Biochemist: Which surface of the target does this minibinder cover? The target is a protein from an ascomycete fungus, possibly a single domain of it.

Target sequence: MFLSMLRGRLGFCWKSSVQRLRYYSTKGEQSIAEKLKNAFQPTQLQVEDISGGCGSMYQINITSEAFRGKPLVKQHRMVNEVLQEDIKNMHGLQLVTKSR

Starting binder sequence: MRERLEEIMERMRELGFYVPPPSPDEDESRAVLIKTKKEASEEIKELAREYVRELKKNGAKFAEAFEFEGMIFITHRRNQ

Predicted structure:
């Protein structure tokens, strides 16, 4: 048994299990994720604010059938168009698209 | 031998642009936004073109820089 790993997992307080919301803990992450879900119906989606919650830098991983058959630049442009107002407020974005 | 790609990335950071480290999963496509709140200068545009050239020299199957809303995006893929 990994005692240190067990202690780390015990740090997860389940009193907030009713708010088992998501890996999206900021309003910016939630807003971006909702737009991407509505636009692409992704099979996998991760949106992470990598600026410490400031909303200025994001990492996005998205897998969607909507990207199938499209050149890579087109896939990234499709995401940029959906997020164009959000991107105006970003300083950085790391984006991974997959068509699976 | 110099890590030319790292020199270009550091220069962009000194100019105030975000340049994330390479993804551990290099089999997948990715874009990197290089932006200030202001329109990109010719210096940063030239650095972005140089970055694309170095990505190709380091094995990227595809690399291209494009502009969107006054920002520079770099799209690349290591494998086909």
């Amino acid at each position: 048994m990994f005692l240190s790993m067990l202690r780390g997992r015990l740090g997860f307080c389940w009193k907030s299990s009713v708010q088992r919301l998501r890996y999206y803990s900021t309003k910016g992450e939630q807003s971006i994720a909702e737009k991407l879900k509505n636009a692409f119906q992704p099979t996998q989606l991760q949106v992470e604010d990598i600026s410490g919650g400031c909303g200025s830098m994001y990492q996005i991983n998205i897998t969607s059938e909507a990207f199938r058959g499209k050149p890579l630049v087109k896939q990234h442009r499709m995401v940029n168009e959906v997020l164009q107002e959000d991107i105006k407020n970003m300083h950085g974005l790391q984006l991974v698209t997959k068509s699976r | 031998m110099r890590e030319r790609l790292e020199e270009i990335m550091e220069r962009m950071r000194e100019l105030g642009f975000y340049v994330p480290p390479p993804s551990p999963d290099e089999d997948e496509s990715r874009a990197v936004l290089i932006k200030t709140k202001k329109e990109a200068s010719e210096e940063i545009k030239e650095l972005a073109r140089e970055y694309v050239r170095e990505l190709k020299k380091n094995g990227a199957k595809f690399a291209e820089a494009f502009e969107f809303e006054g920002m520079i995006f770099i799209t690349h893929r290591r494998n086909q």

Structural biologist: It covers a helix and a neighbouring strand. The binder's first strand pairs with the target's strand at Leu93 and Leu95, while its second and third strands lie against the helical surface running from target Leu72 to Ile87. All the structures and binding effects we discuss are computed rather than measured.

Biochemist: Would the E69Y variant be expected to bind less well than the starting design?

Structural biologist: No, comparable binding is predicted. Glu69, in a binder loop, only grazes target Gln84 and Lys88. Tyrosine rests against Gln84 and hydrogen bonds to it, but with no evident benefit, so the starting sequence remains the working design.

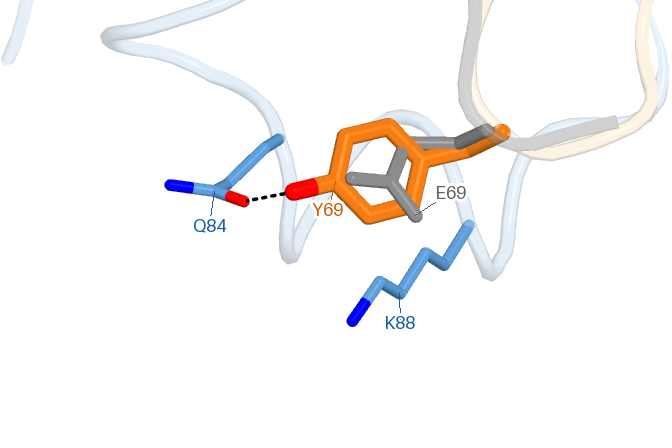
E69Y is shown with the old side chain in gray, the new one in orange, and target Gln84 and Lys88 in blue. Each close-up shows one of several predicted models, with close polar atoms joined by dashes; the text follows the consensus of the predictions, so the two can differ.

Biochemist: Is there any binding benefit from Y18N?

Structural biologist: Neither benefit nor harm is predicted. The binder's loop residue Tyr18 lies against target Ile50, Met57, His91 and Gly92. The smaller asparagine keeps only Met57 and His91, which suggests that the full ring is dispensable here. Tyrosine stays.

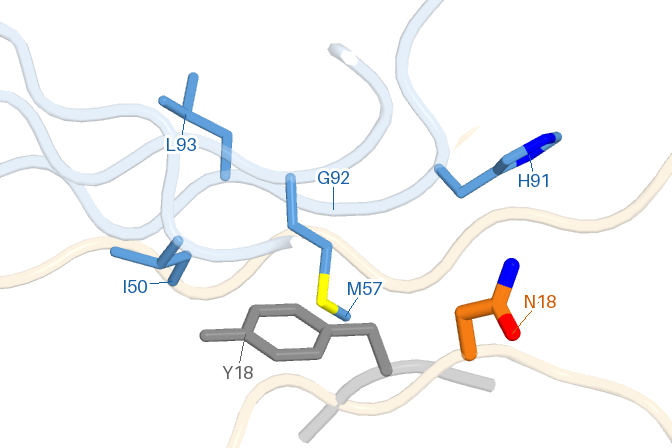
Y18N is shown with target Ile50, Met57, His91, Gly92 and Leu93.

Biochemist: What is the expected affinity change for F62V?

Structural biologist: None to speak of. Phe62, in a binder loop, covers target Leu72 and Val73, whereas valine makes no lasting contact. Elsewhere, binder Glu69 gains a hydrogen bond to target Gln84. The design seems able to spare this ring, though the mutation is not kept.

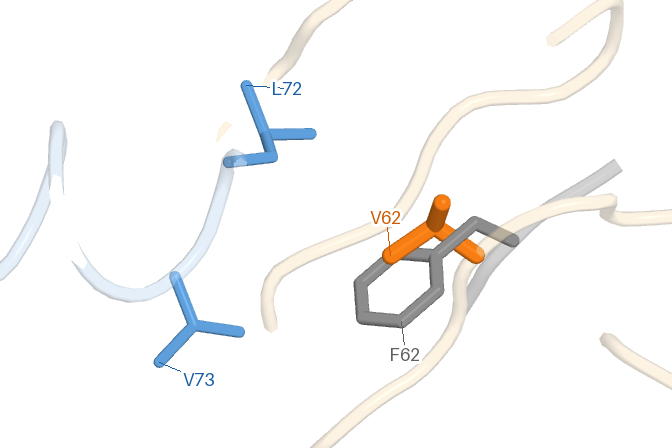
F62V is shown with target Leu72 and Val73.

Biochemist: Would A31Q make a stronger or a weaker candidate?

Structural biologist: Neither; it is modelled as about equivalent. Ala31, on the binder's first strand, sits against target His76 and Leu95 and shares a backbone hydrogen bond with Leu95. Glutamine merely brushes those residues and Gln94. The contacts do not explain why that loss is tolerated. Alanine stays.

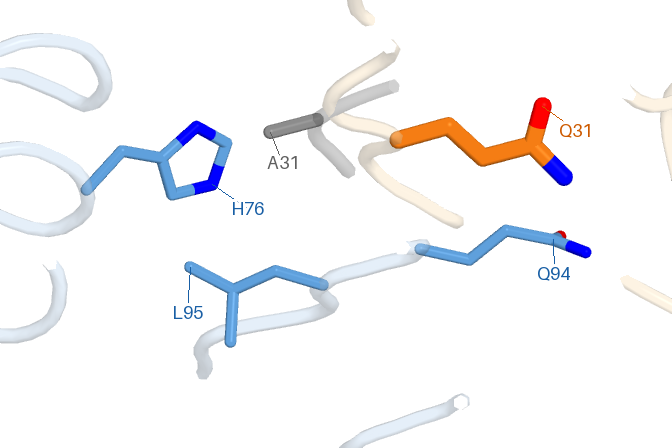
A31Q is shown with target His76, Gln94 and Leu95.

Biochemist: Does G16Y make the binder stick better in the predictions?

Structural biologist: No, predicted binding stays roughly where it is. The backbone of Gly16, in a binder loop, hydrogen bonds to target His91, while tyrosine has no persistent contact. Binder Tyr18 also leaves His91 but bonds to target Gln94, and binder Lys35 settles against His91. These exchanges may cancel out, and glycine is retained.

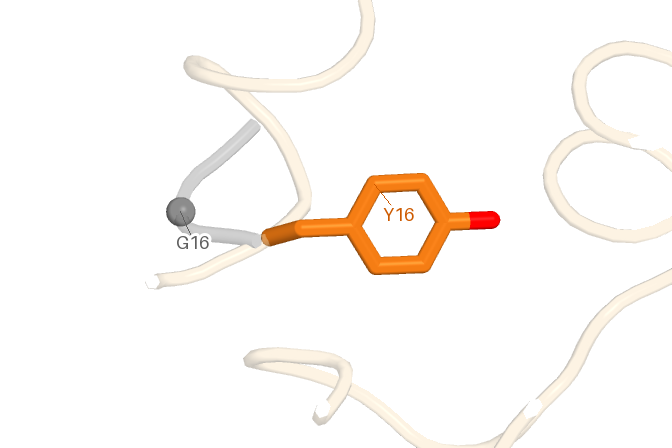
G16Y is shown with the old binder laid onto the new pose and no target residue close enough to draw.

Biochemist: Would weaker binding be expected from A60Y?

Structural biologist: No, better binding is expected, and A60Y enters the working design. Neither side chain at this binder loop position stays in touch with the target. Elsewhere, binder Arg30 gains packing against target Gln94, and binder Glu69 against target Gln84, while binder Tyr18 loses target His91. The benefit may be indirect, perhaps through a shift in how the binder sits.

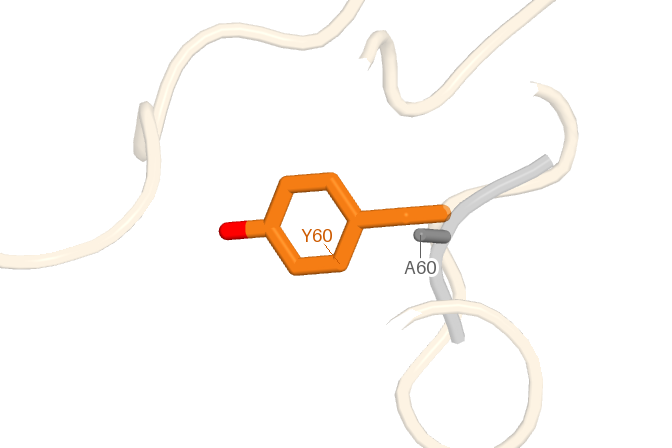
A60Y is shown with no target residue close enough to draw.

Biochemist: Any binding benefit from R30K?

Structural biologist: No predicted benefit, and no harm. Arg30, on the binder's first strand, lies across target Gln94 and Val96. Lysine keeps the positive charge and the Gln94 packing, adding a hydrogen bond there but giving up Val96. With small shifts elsewhere, the trade appears even, so it is not adopted.

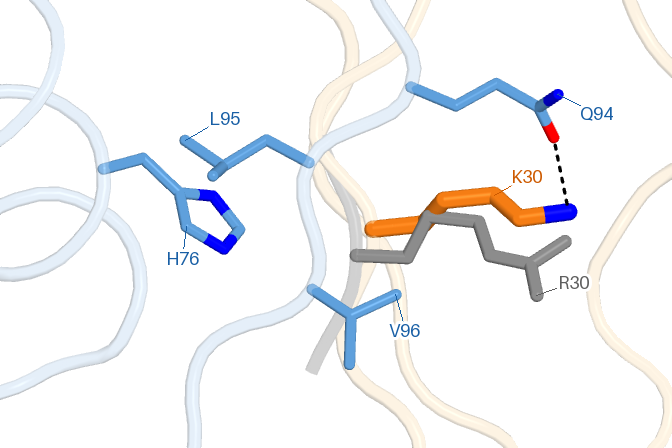
R30K is shown with target His76, Gln94, Leu95 and Val96.

Biochemist: What affinity change is expected for E64G?

Structural biologist: A decrease is expected, so glutamate stays. Glu64, on the binder's second strand, leans on target Val73, and glycine loses that contact. Binder Phe62 also loses target Leu72, and binder Thr75 its hydrogen bond to target His76. Glycine is flexible and a poor strand former, so it may loosen the sheet facing the helix.

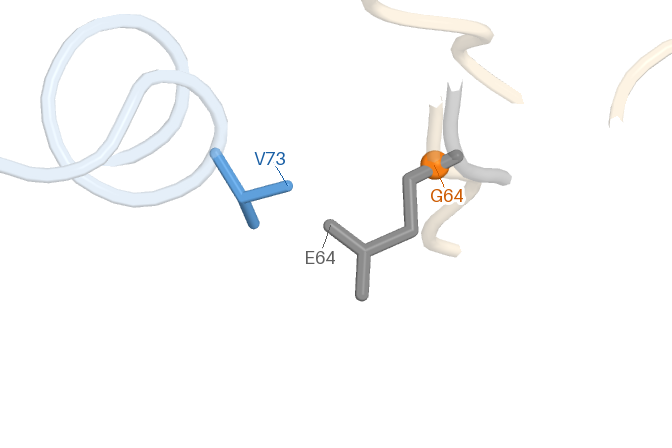
E64G is shown with target Val73.

Biochemist: Would the R30V variant be a stronger or a weaker candidate?

Structural biologist: Stronger, by prediction, and R30V joins A60Y in the working design. Valine keeps arginine's contact with target Gln94 but not Val96, and binder Lys35 loses a hydrogen bond to the backbone of target Met90. Contacts alone do not account for the gain. Valine favors strand geometry, so it may steady the segment that pairs with the target.

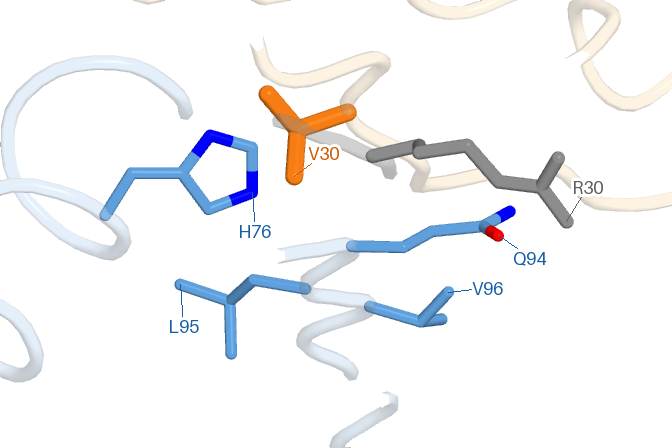
R30V is shown with target His76, Gln94, Leu95 and Val96.

Biochemist: Does F66L help the binder hold the target?

Structural biologist: No, it makes predicted binding far worse. Phe66, on the binder's second strand, nestles against target Val73, His76 and Arg77. The leucine variant cannot be placed reliably on the target, so its contacts are unknown. A broad, flat ring plausibly covers this part of the helix better, and it is retained.

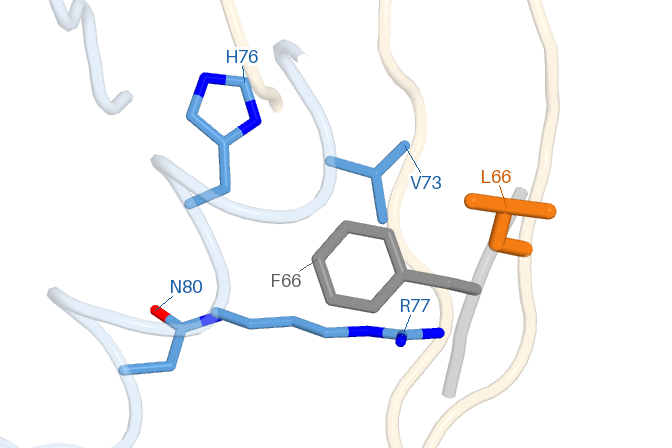
F66L is shown with target Val73, His76, Arg77 and Asn80.

Biochemist: Would the P21H variant be expected to bind less well than the working design?

Structural biologist: Yes, weaker binding is predicted, and proline stays. Pro21, in a binder loop, just skims target Gln94. Histidine finds no stable contact, although binder Lys35 regains its bond to the backbone of target Met90. Proline's value may lie in stiffening the loop ahead of the first strand.

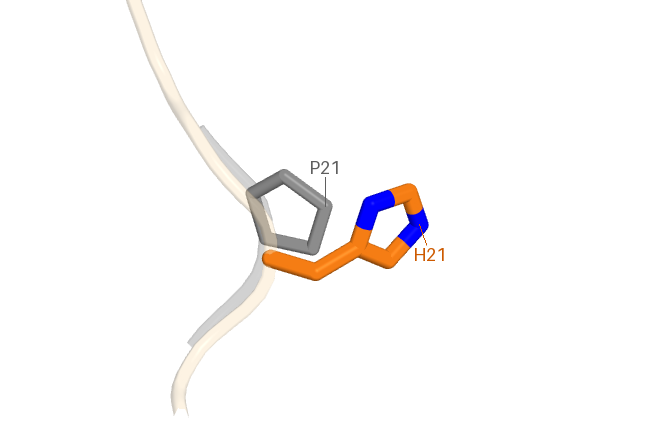
P21H is shown with no target residue close enough to draw.

Biochemist: Any binding benefit from E69R?

Structural biologist: None. It is a large predicted liability and is dropped. Where binder Glu69 lightly touches target Gln84 and Lys88, arginine packs against Gln84 and hydrogen bonds to it. Tyrosine makes the same contacts without penalty in the starting design, so charge is a likelier cause, with a positive side chain now near target Lys88.

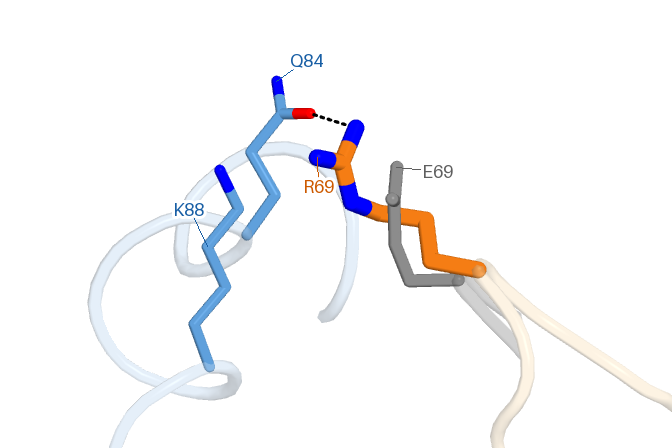
E69R is shown with target Gln84 and Lys88.

Biochemist: What is the expected affinity change for V30I?

Structural biologist: A large decrease is expected, so valine stays. Binder Val30 rests on target Gln94, but isoleucine only grazes target His76, Gln94 and Leu95. Both residues favor strands, so that preference cannot be the whole story. Long, flexible arginine and lysine are tolerated, which suggests that extra bulk on a side chain branched near the backbone fits poorly.

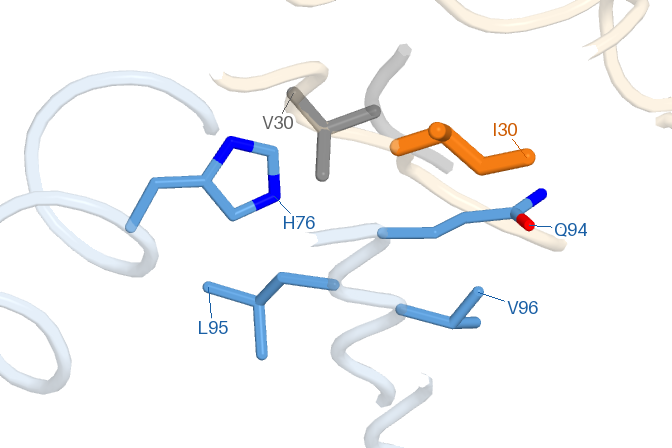
V30I is shown with target His76, Gln94 and Leu95, along with Val96.

Biochemist: Would T75S make a stronger or a weaker candidate?

Structural biologist: Much stronger, as modelled, and it enters the working design. Thr75, on the binder's third strand, touches target Leu72, Val73 and His76 and hydrogen bonds to His76. Serine keeps only the Leu72 packing and that bond. Removing a methyl group may let the sheet settle more comfortably against the helix while preserving the hydroxyl.

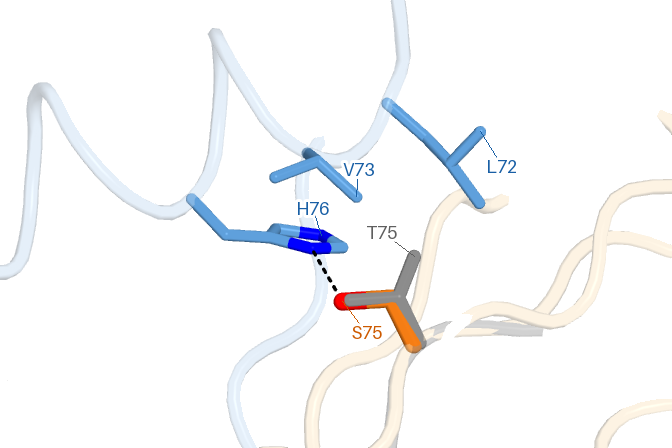
T75S is shown with target Leu72, Val73 and His76.

Biochemist: Is R77L predicted to make the binder stick better?

Structural biologist: No, computed binding is far worse, and arginine stays. At this binder loop position, both side chains scarcely reach target Leu72. Along the first strand, binder Ser29 gains a hydrogen bond to target Thr97 and binder Ala31 gains packing against target Leu95, while binder Val30 loses the target Val96 contact it now has. These shifts do not explain so large a loss.

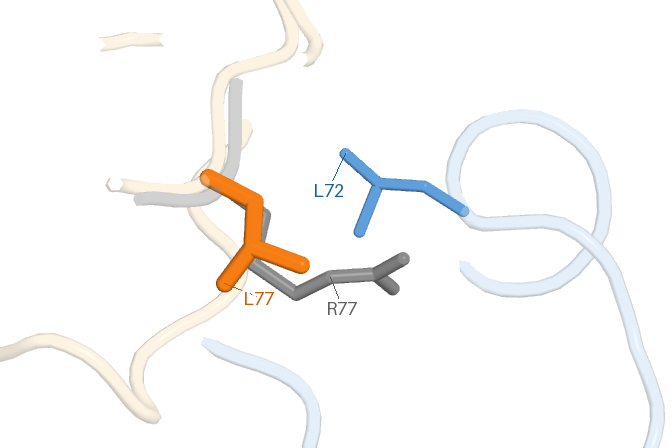
R77L is shown with target Leu72.

Biochemist: Would the S29P variant be expected to bind less well than the working design?

Structural biologist: Yes, much weaker binding is predicted, so serine stays. Ser29, on the binder's first strand, touches target Leu72 and uses its backbone to hydrogen bond with target His76 and Thr97. Proline contacts only target Val96, and binder Glu28 loses target Val96 and Lys98. Proline lacks an amide hydrogen and restricts the backbone, which probably disrupts the strand pairing.

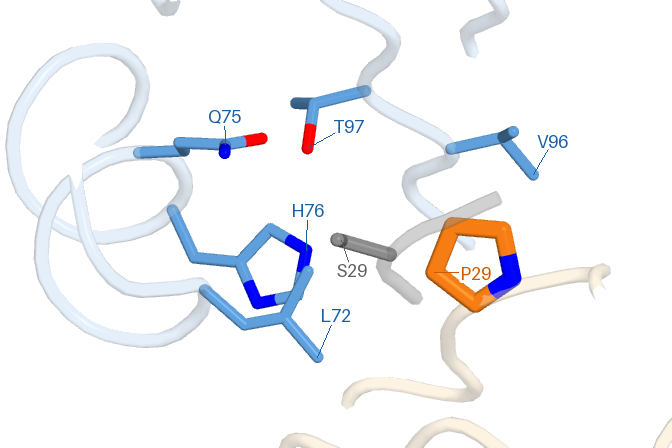
S29P is shown with target Leu72, Gln75, His76, Val96 and Thr97.

Biochemist: Any binding benefit from Y18K?

Structural biologist: None; it is predicted to be a serious liability and is not kept. Binder Tyr18 now covers target Ile50, Met57, Gly92 and Leu93, whereas lysine only brushes Met57 and His91. Binder Ser29 also loses hydrogen bonds to target His76 and Thr97. Since neutral asparagine is tolerated in the starting design, the trouble may be a charge beside this largely nonpolar patch.

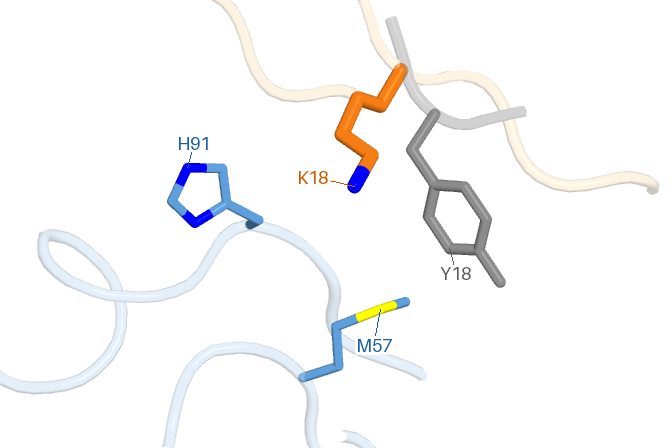
Y18K is shown with target Met57 and His91, with the old binder laid onto the new pose.

Biochemist: Which design comes out best overall?

Structural biologist: The one carrying R30V/A60Y/T75S. It is predicted to bind far better than the starting design, and its interface is modelled with confidence.

Final binder sequence: MRERLEEIMERMRELGFYVPPPSPDEDESVAVLIKTKKEASEEIKELAREYVRELKKNGYKFAEAFEFEGMIFISHRRNQ

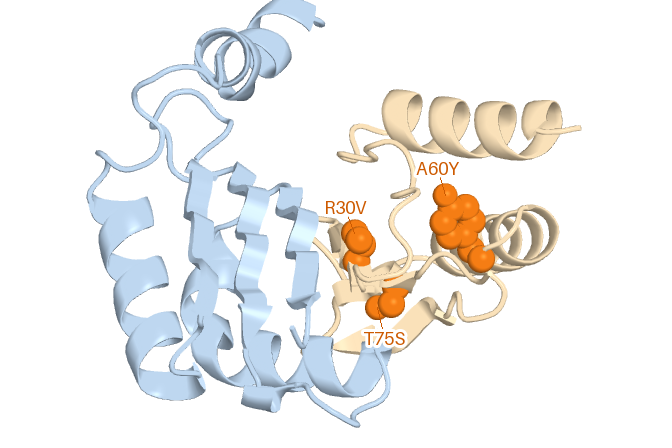
The final complex is shown with the target in pale blue, the binder in pale orange and the R30V/A60Y/T75S side chains as orange spheres.

Biochemist: So what does this target want from a binder?

Structural biologist: The predictions favor a binder strand whose Ser29, Ala31 and Leu33 pair with the backbone of target Thr97, Leu95 and Leu93, with a compact valine at binder position 30. Against the target helix, they favor the binder's aromatic Phe66, Glu64 over glycine, and a small hydroxyl side chain at 75 bonding to target His76. Binder Phe68, Met71 and Phe73 extend that face, though no variant tests them. In the binder's loops, they favor Tyr60, Pro21 and Arg77 despite little direct contact, and an uncharged residue at 18. They argue against proline at 29, isoleucine at 30, leucine at 66 or 77, lysine at 18 and arginine at 69.